Nanobody substitutions against the Trp operon repressor

The target was the Trp operon repressor from Luteibacter.

Target sequence: MKRRSLDPETPSDSAETSLCEALLGLSSVEEMRAFLHDLCTPAEIEVMVDRWRVVPHLLEGRSYREIHERTAVSITTIGRVARYLNQGNGGYMAAAARRNLGGDA

Starting nanobody: EVQLVESGGGVVQPGGSLRLSCAASGFTFSKYVMYWYRQAAGIERELIATISGRGRATYVDSVKGRFTISRDNSENTMYLQMNSLRAEDTGLYYCARFGVGGSVRFYWGQGTLVTVSS

Here is the predicted structure of the unmutated complex.
Amino acid sequence: MKRRSLDPETPSDSAETSLCEALLGLSSVEEMRAFLHDLCTPAEIEVMVDRWRVVPHLLEGRSYREIHERTAVSITTIGRVARYLNQGNGGYMAAAARRNLGGDA
Amino acid sequence: EVQLVESGGGVVQPGGSLRLSCAASGFTFSKYVMYWYRQAAGIERELIATISGRGRATYVDSVKGRFTISRDNSENTMYLQMNSLRAEDTGLYYCARFGVGGSVRFYWGQGTLVTVSS
């Protein structure tokens, strides 16, 4: 006889939107850091930081090997970031533009 | 050979509208994020909008609500509908694709001029 199983809510676009709205509602780097450290494991934070720090280097035209040497981020991760700059959602470029990364004169 | 050709620029009164087009060739257009940039005289090019291959759009704050980026993947064409134009929207408008191939660079079109003046 099977025991009663859980029937959890399936995440929806409204759930992802709610998370995005929470992020947008934070008003400082200090609040953002606290929220990300509550939301994420230390390993998840490291992955996100590695991916983000690669973006300016790619926009400056550095080779994957040079970026690896400067950052210690794996070639696989660098390649993933480059692929998303080309074929992803435009989010990296939108964030970089707001911070004048890779486009500074 | 990646080619991007912008069109649809012109002179318009403040509050007016224009629709820009970007015809793309030389790559699988539907797979790539495409960008609109603009450049006012004496200023660096600035990103104004992005659109993913599947049509997800983002906008910078200065154009949000007034401009709409779109694409027709069957025609290899991207568009920028510009409404409620202001004098500060005057500039040369470029479509762009981020490049890969040993050295990372943008591919740019020639630009199409938009002038907003009374």

All structures and outcomes here were predicted by computation, and none was measured in an experiment.

1. F106M replaced a CDR3 phenylalanine that rested against the target's M93. Compared with the starting design, the mutant was predicted to bind more weakly, and it was dropped. It had no reliable modelled pose, so its contacts were unknown. A flexible methionine may have filled the space less well than a flat ring.

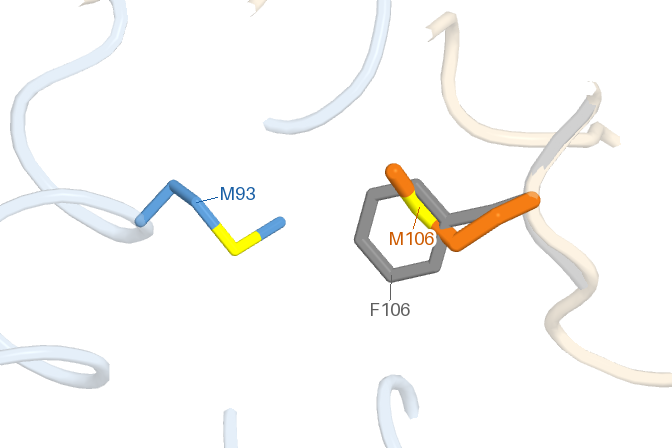
F106M laid onto the earlier pose near target M93, with the old side chain gray, the new one orange and the target's residues blue. Dashes in these pictures mark polar contacts in a single prediction; a bond that most other predictions lack is treated as absent in the text.

2. Y35L changed a CDR1 tyrosine that hydrogen-bonded to the backbone of target L85 and leaned on target M93. In predicted binding, the mutant was inferior to the starting design, which was kept. No trustworthy complex emerged, but the shorter leucine probably could not reproduce the ring's packing.

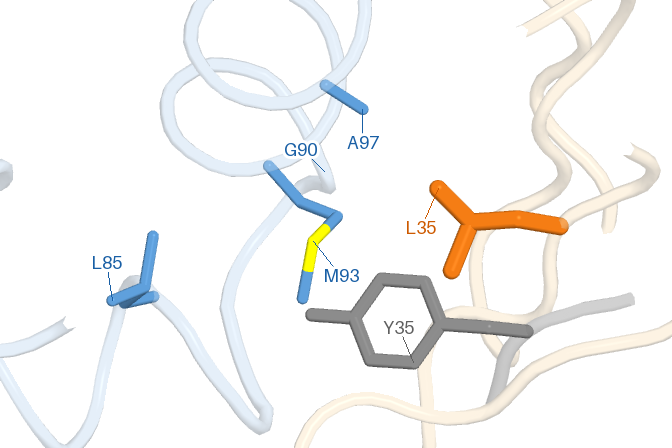
Y35L beside target L85, G90, M93 and A97.

3. Y32E/R56Y altered CDR1's Y32, which lay against target N86 and Q87, and CDR2's R56, which grazed target N89. This mutant was predicted to bind better and became the best design so far. E32 hydrogen-bonded to target N86, while Y56 still only grazed N89. Binder K31 gained contact with target Q87, and binder F98 reached target A82 and formed a backbone hydrogen bond to N86. Glutamate is a good acceptor for an asparagine's amide, which may explain the gain, although neither substitution was tried alone.

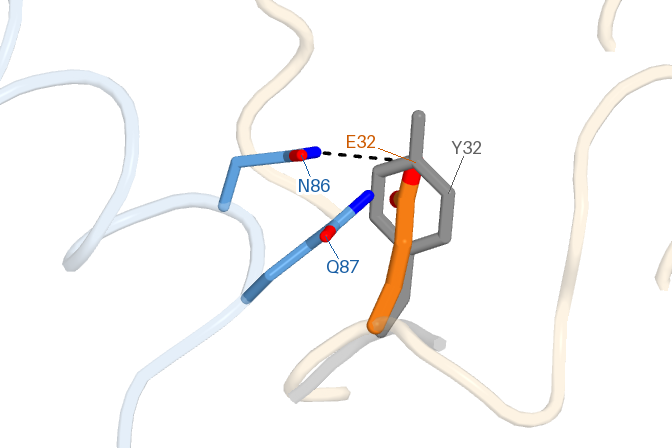
Y32E beside target N86 and Q87.

4. S52Q/V104W enlarged CDR2's S52, which touched target N89, and CDR3's V104, which touched target Y64. The predicted advantage went to the best design so far, by a wide margin. The mutant could not be placed with confidence, perhaps because one or both larger side chains crowded the interface.

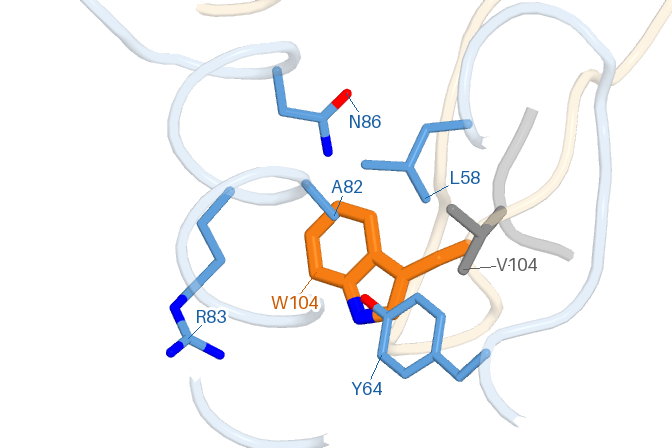
V104W among target L58, Y64, A82, R83 and N86.

5. T50D put an acid in CDR2, where threonine had brushed target N89 and G90. With this substitution, affinity was expected to fall sharply, so T50 stayed. No dependable pose was found. A carboxylate may have been costly to bury beside the target's backbone and its nonpolar M93 and A94.

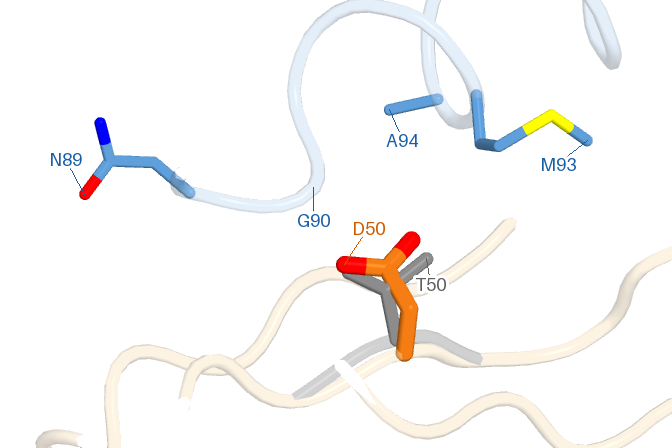
T50D laid onto the earlier pose, near target N89, G90, M93 and A94.

6. T50H/R54K/S103Y/F106Y spanned CDR2 and CDR3. T50 brushed target N89 and G90, R54 and S103 had no lasting contacts, and F106 lay on target L59 and M93. The mutant gained predicted affinity, and all four substitutions were carried forward. H50 hydrogen-bonded to the backbone of target G90 and packed against G90, M93 and A94. K54 found no steady partner, Y103 skimmed target G61 to Y64, and Y106 skimmed target L59, G103 and A105. Binder G102 gained a backbone bond with target Y64, and binder Y56 settled onto target N89. Binder F98 traded target L58 and A82 for M93, and binder L47 lost target A97. Histidine's ability to both pack and hydrogen-bond plausibly helped, but its share could not be separated.

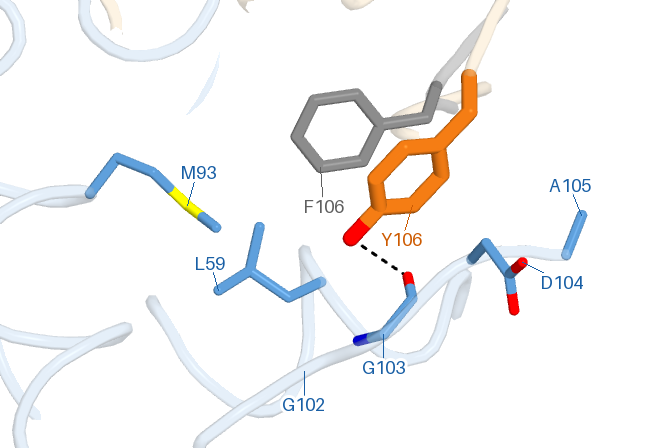
F106Y near target L59, M93 and G102 to A105.

7. Y35I/H50N/S52H/F98Y changed Y35 and H50, which bonded to the target backbone at L85 and G90, and S52, which touched target N89. It also altered F98, which lay on target L59, L85 and M93 and bonded to N86. Against the best design so far, the mutant was modelled as binding far more weakly and was discarded. Its pose was uncertain. Lost ring packing at 35 or added bulk at 52 and 98 could have contributed.

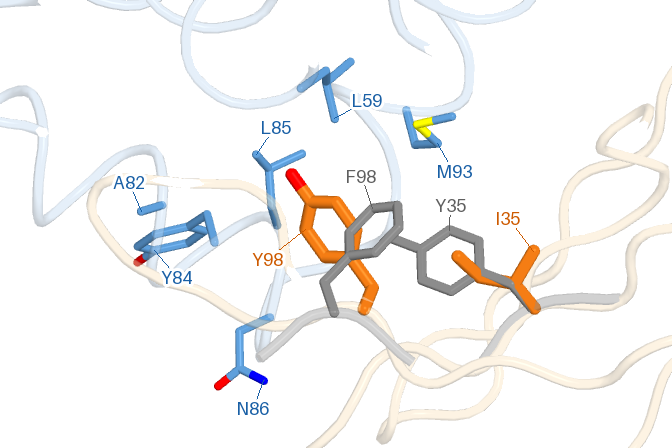
F98Y and Y35I laid onto the earlier pose, near target L59, A82, Y84, L85, N86 and M93.

8. S52D/G99R introduced charges at S52, next to target N89, and at CDR3's G99, which just reached target N86. In computed binding, this left the mutant far inferior to the best design so far. No convincing pose resulted. These small residues may have occupied spaces poorly suited to charge or bulk.

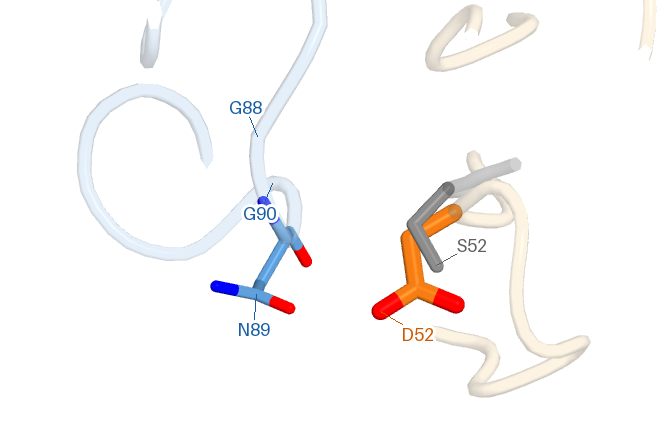
S52D beside target G88, N89 and G90.

9. G101Y added a ring to a CDR3 position that lightly touched target Y64. The mutant was predicted to bind about equally well, and glycine was retained. Y101 made no persistent target contact, so the ring presumably neither added nor obstructed much.

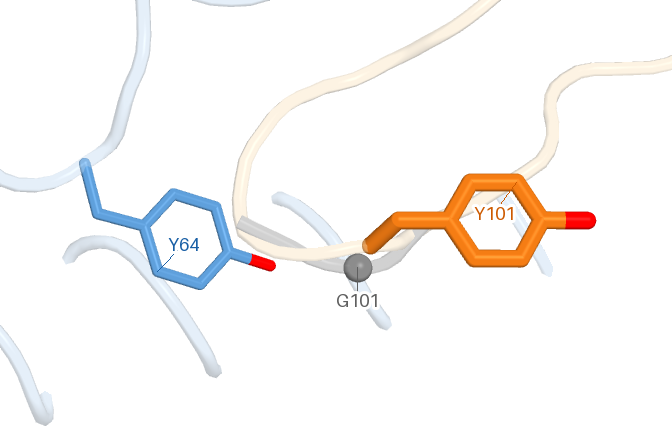
G101Y near target Y64.

10. H50I replaced the histidine that bonded to target G90 and covered G90, M93 and A94. The predicted comparison with the best design so far was a tie, and H50 stayed. I50 kept the packing on M93 and A94 without the hydrogen bond, and binder Y56 lost its packing on target N89. Covering this nonpolar patch apparently mattered more than the bond itself.

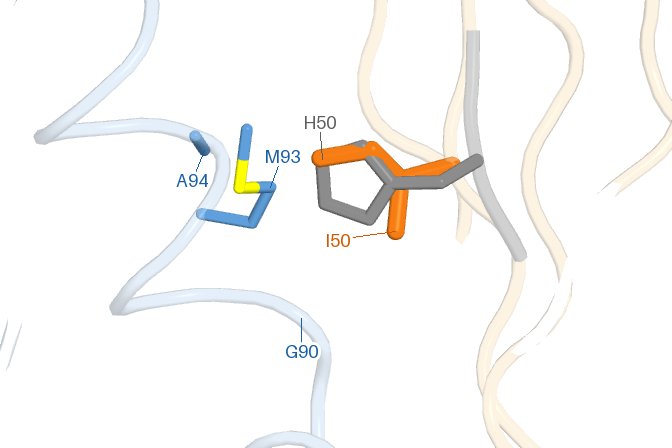
H50I beside target G90, M93 and A94.

11. K31T/Y103S shortened CDR1's K31, which rested on target Q87, and Y103, which skimmed target G61 to Y64. With this pair, affinity was expected to decrease, and neither was kept. T31 and S103 touched the same residues as before, so the contacts did not explain the loss.

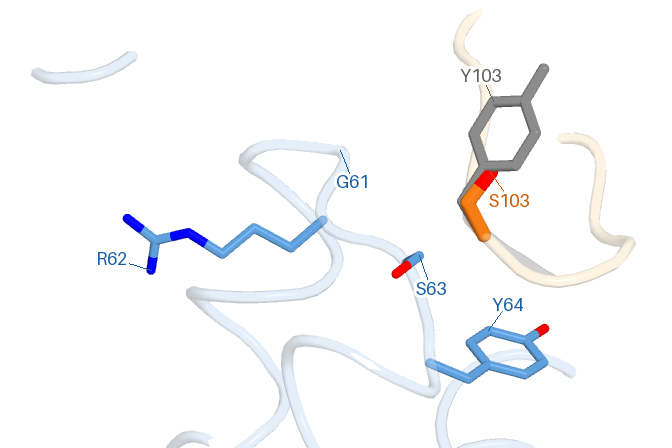
Y103S beside target G61, R62, S63 and Y64.

12. K31L/V33S/Y56L/Y106N involved all three CDRs. K31 touched target Q87, while V33 paired backbones with target N86 and lay against Q87 and G88. Y56 touched target N89, and Y106 grazed target L59, G103 and A105. The mutant lost much of its predicted affinity and was set aside. With no reliable pose, the cause was unclear, though swapping nonpolar surface for small polar groups at 33 and 106 was one possibility.

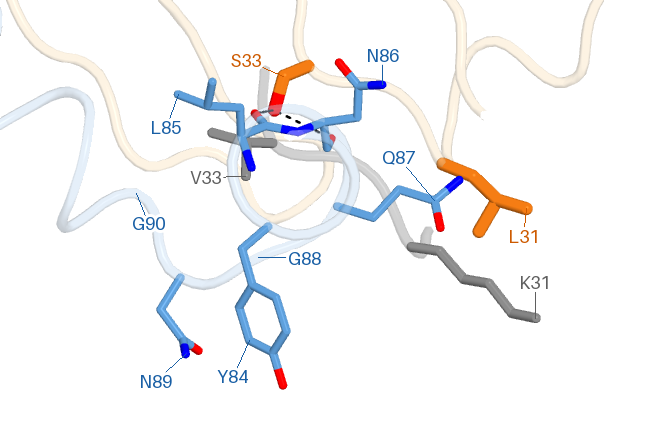
V33S and K31L along target Y84 to G90.

13. S52Y/T58I/F98M/G102A changed S52, on target N89; CDR2's T58, on target A94; F98, on target L59, L85, N86 and M93; and G102, which paired backbones with target Y64. Relative to the best design so far, predicted binding was much weaker, and nothing was carried forward. The complex was not confidently modelled. Tyrosine may have overfilled position 52, or alanine may have disfavored a loop shape that glycine allowed.

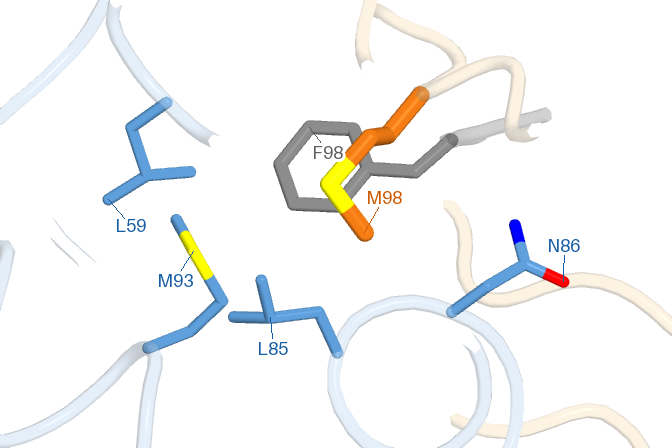
F98M among target L59, L85, N86 and M93.

14. F98L replaced the CDR3 residue that lay on target L59, L85 and M93 and made a backbone hydrogen bond to N86. In predicted binding, the mutant was superior, and it became the best design so far. L98 kept the bond but lost the ring's packing, so the contacts did not account for the gain. A smaller hydrophobic side chain may have let the surrounding interface fit more comfortably.

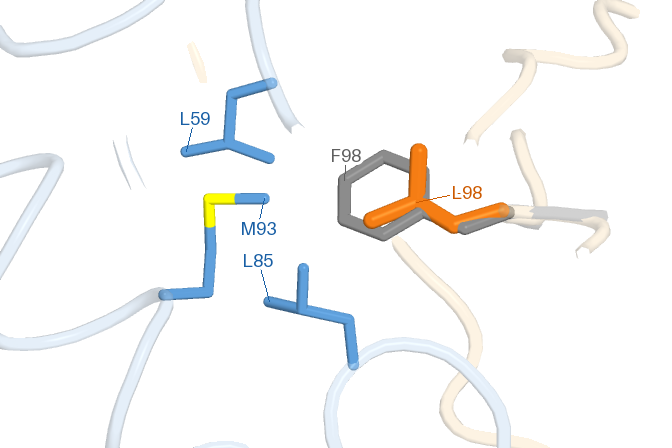
F98L near target L59, L85 and M93.

15. K31T/E32Y/H50T/Y103S changed K31, on target Q87, and returned three positions to their starting residues. Of these, E32 bonded to target N86, H50 bonded to target G90 and covered M93 and A94, and Y103 skimmed target G61 to Y64. This mutant was predicted to bind far worse and was dropped. T31 hydrogen-bonded to Q87, but Y32 only packed against N86 and Q87, T50 scarcely reached G90, and S103 had no stable contact. Binder L98 and G102 lost their backbone bonds, and binder V100 lost target N86. New packing by binder V33 and L98 apparently could not offset these losses.

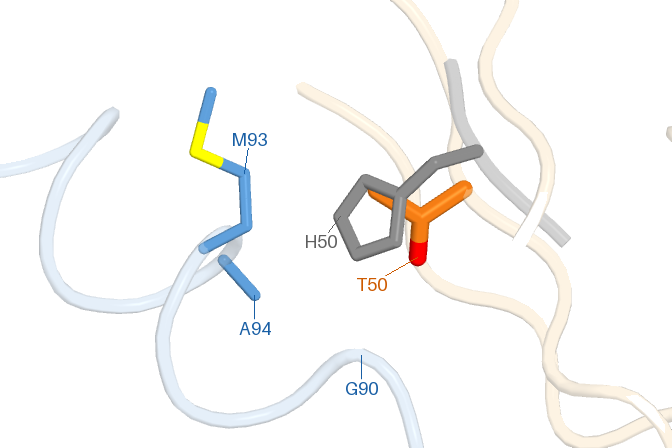
H50T beside target G90, M93 and A94.

16. E32N/A57G/L98F/Y106F altered E32 and L98, both bonded to target N86; CDR2's A57, with no regular contact; and Y106, now resting on target D104. The computed advantage lay heavily with the best design so far. N32 kept its hydrogen bond without the packing, F98 regained target L59, L85 and M93, F106 moved to target A105, and binder Y56 lost target N89. Undoing F98L probably contributed, though the other substitutions could have too.

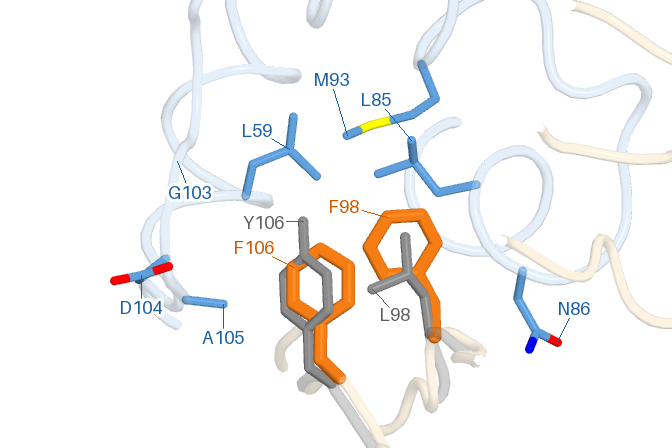
L98F and Y106F near target L59, L85, N86, M93 and G103 to A105.

17. Y35F removed the hydroxyl from the tyrosine that bonded to target L85 and leaned on M93. The mutant roughly kept its predicted affinity, and Y35 was retained. F35 lost the bond but still packed against M93. Given the loss with Y35L, this suggested that the ring mattered more than the hydroxyl.

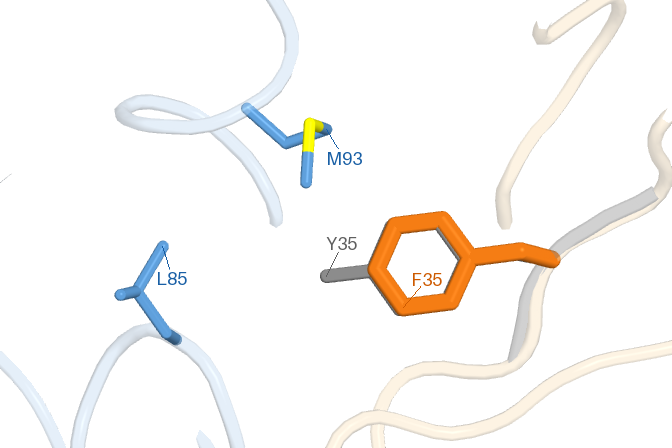
Y35F beside target L85 and M93.

The best design overall was mutant 14, carrying Y32E/T50H/R54K/R56Y/F98L/S103Y/F106Y. It had a confidently modelled interface and was predicted to bind far better than the starting nanobody.

Final nanobody: EVQLVESGGGVVQPGGSLRLSCAASGFTFSKEVMYWYRQAAGIERELIAHISGKGYATYVDSVKGRFTISRDNSENTMYLQMNSLRAEDTGLYYCARLGVGGYVRYYWGQGTLVTVSS

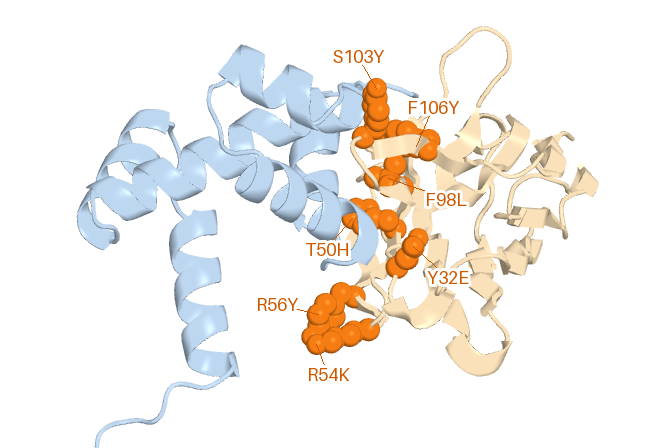
The final complex, with the target pale blue, the binder pale orange and the side chains that differ from the start as orange spheres.

The predictions favored a binder that hydrogen-bonded along target L85 to G90 and covered the nonpolar M93 and A94. Target N86 was central, engaging the binder's E32 and the backbones of its V33 and L98. Further out, binder G102 paired backbones with target Y64, and framework D61 formed a salt bridge with target R98.

Single substitutions supported an aromatic ring at binder position 35, histidine or isoleucine at 50, leucine over phenylalanine at 98, and a ring over methionine at 106. Glutamate at 32 and a small serine at 52 were also favored, though only on evidence from combined substitutions. The predictions argued against aspartate at 50, leucine at 35, shortening K31 and Y103 together and, less certainly, bulk or charge at 52.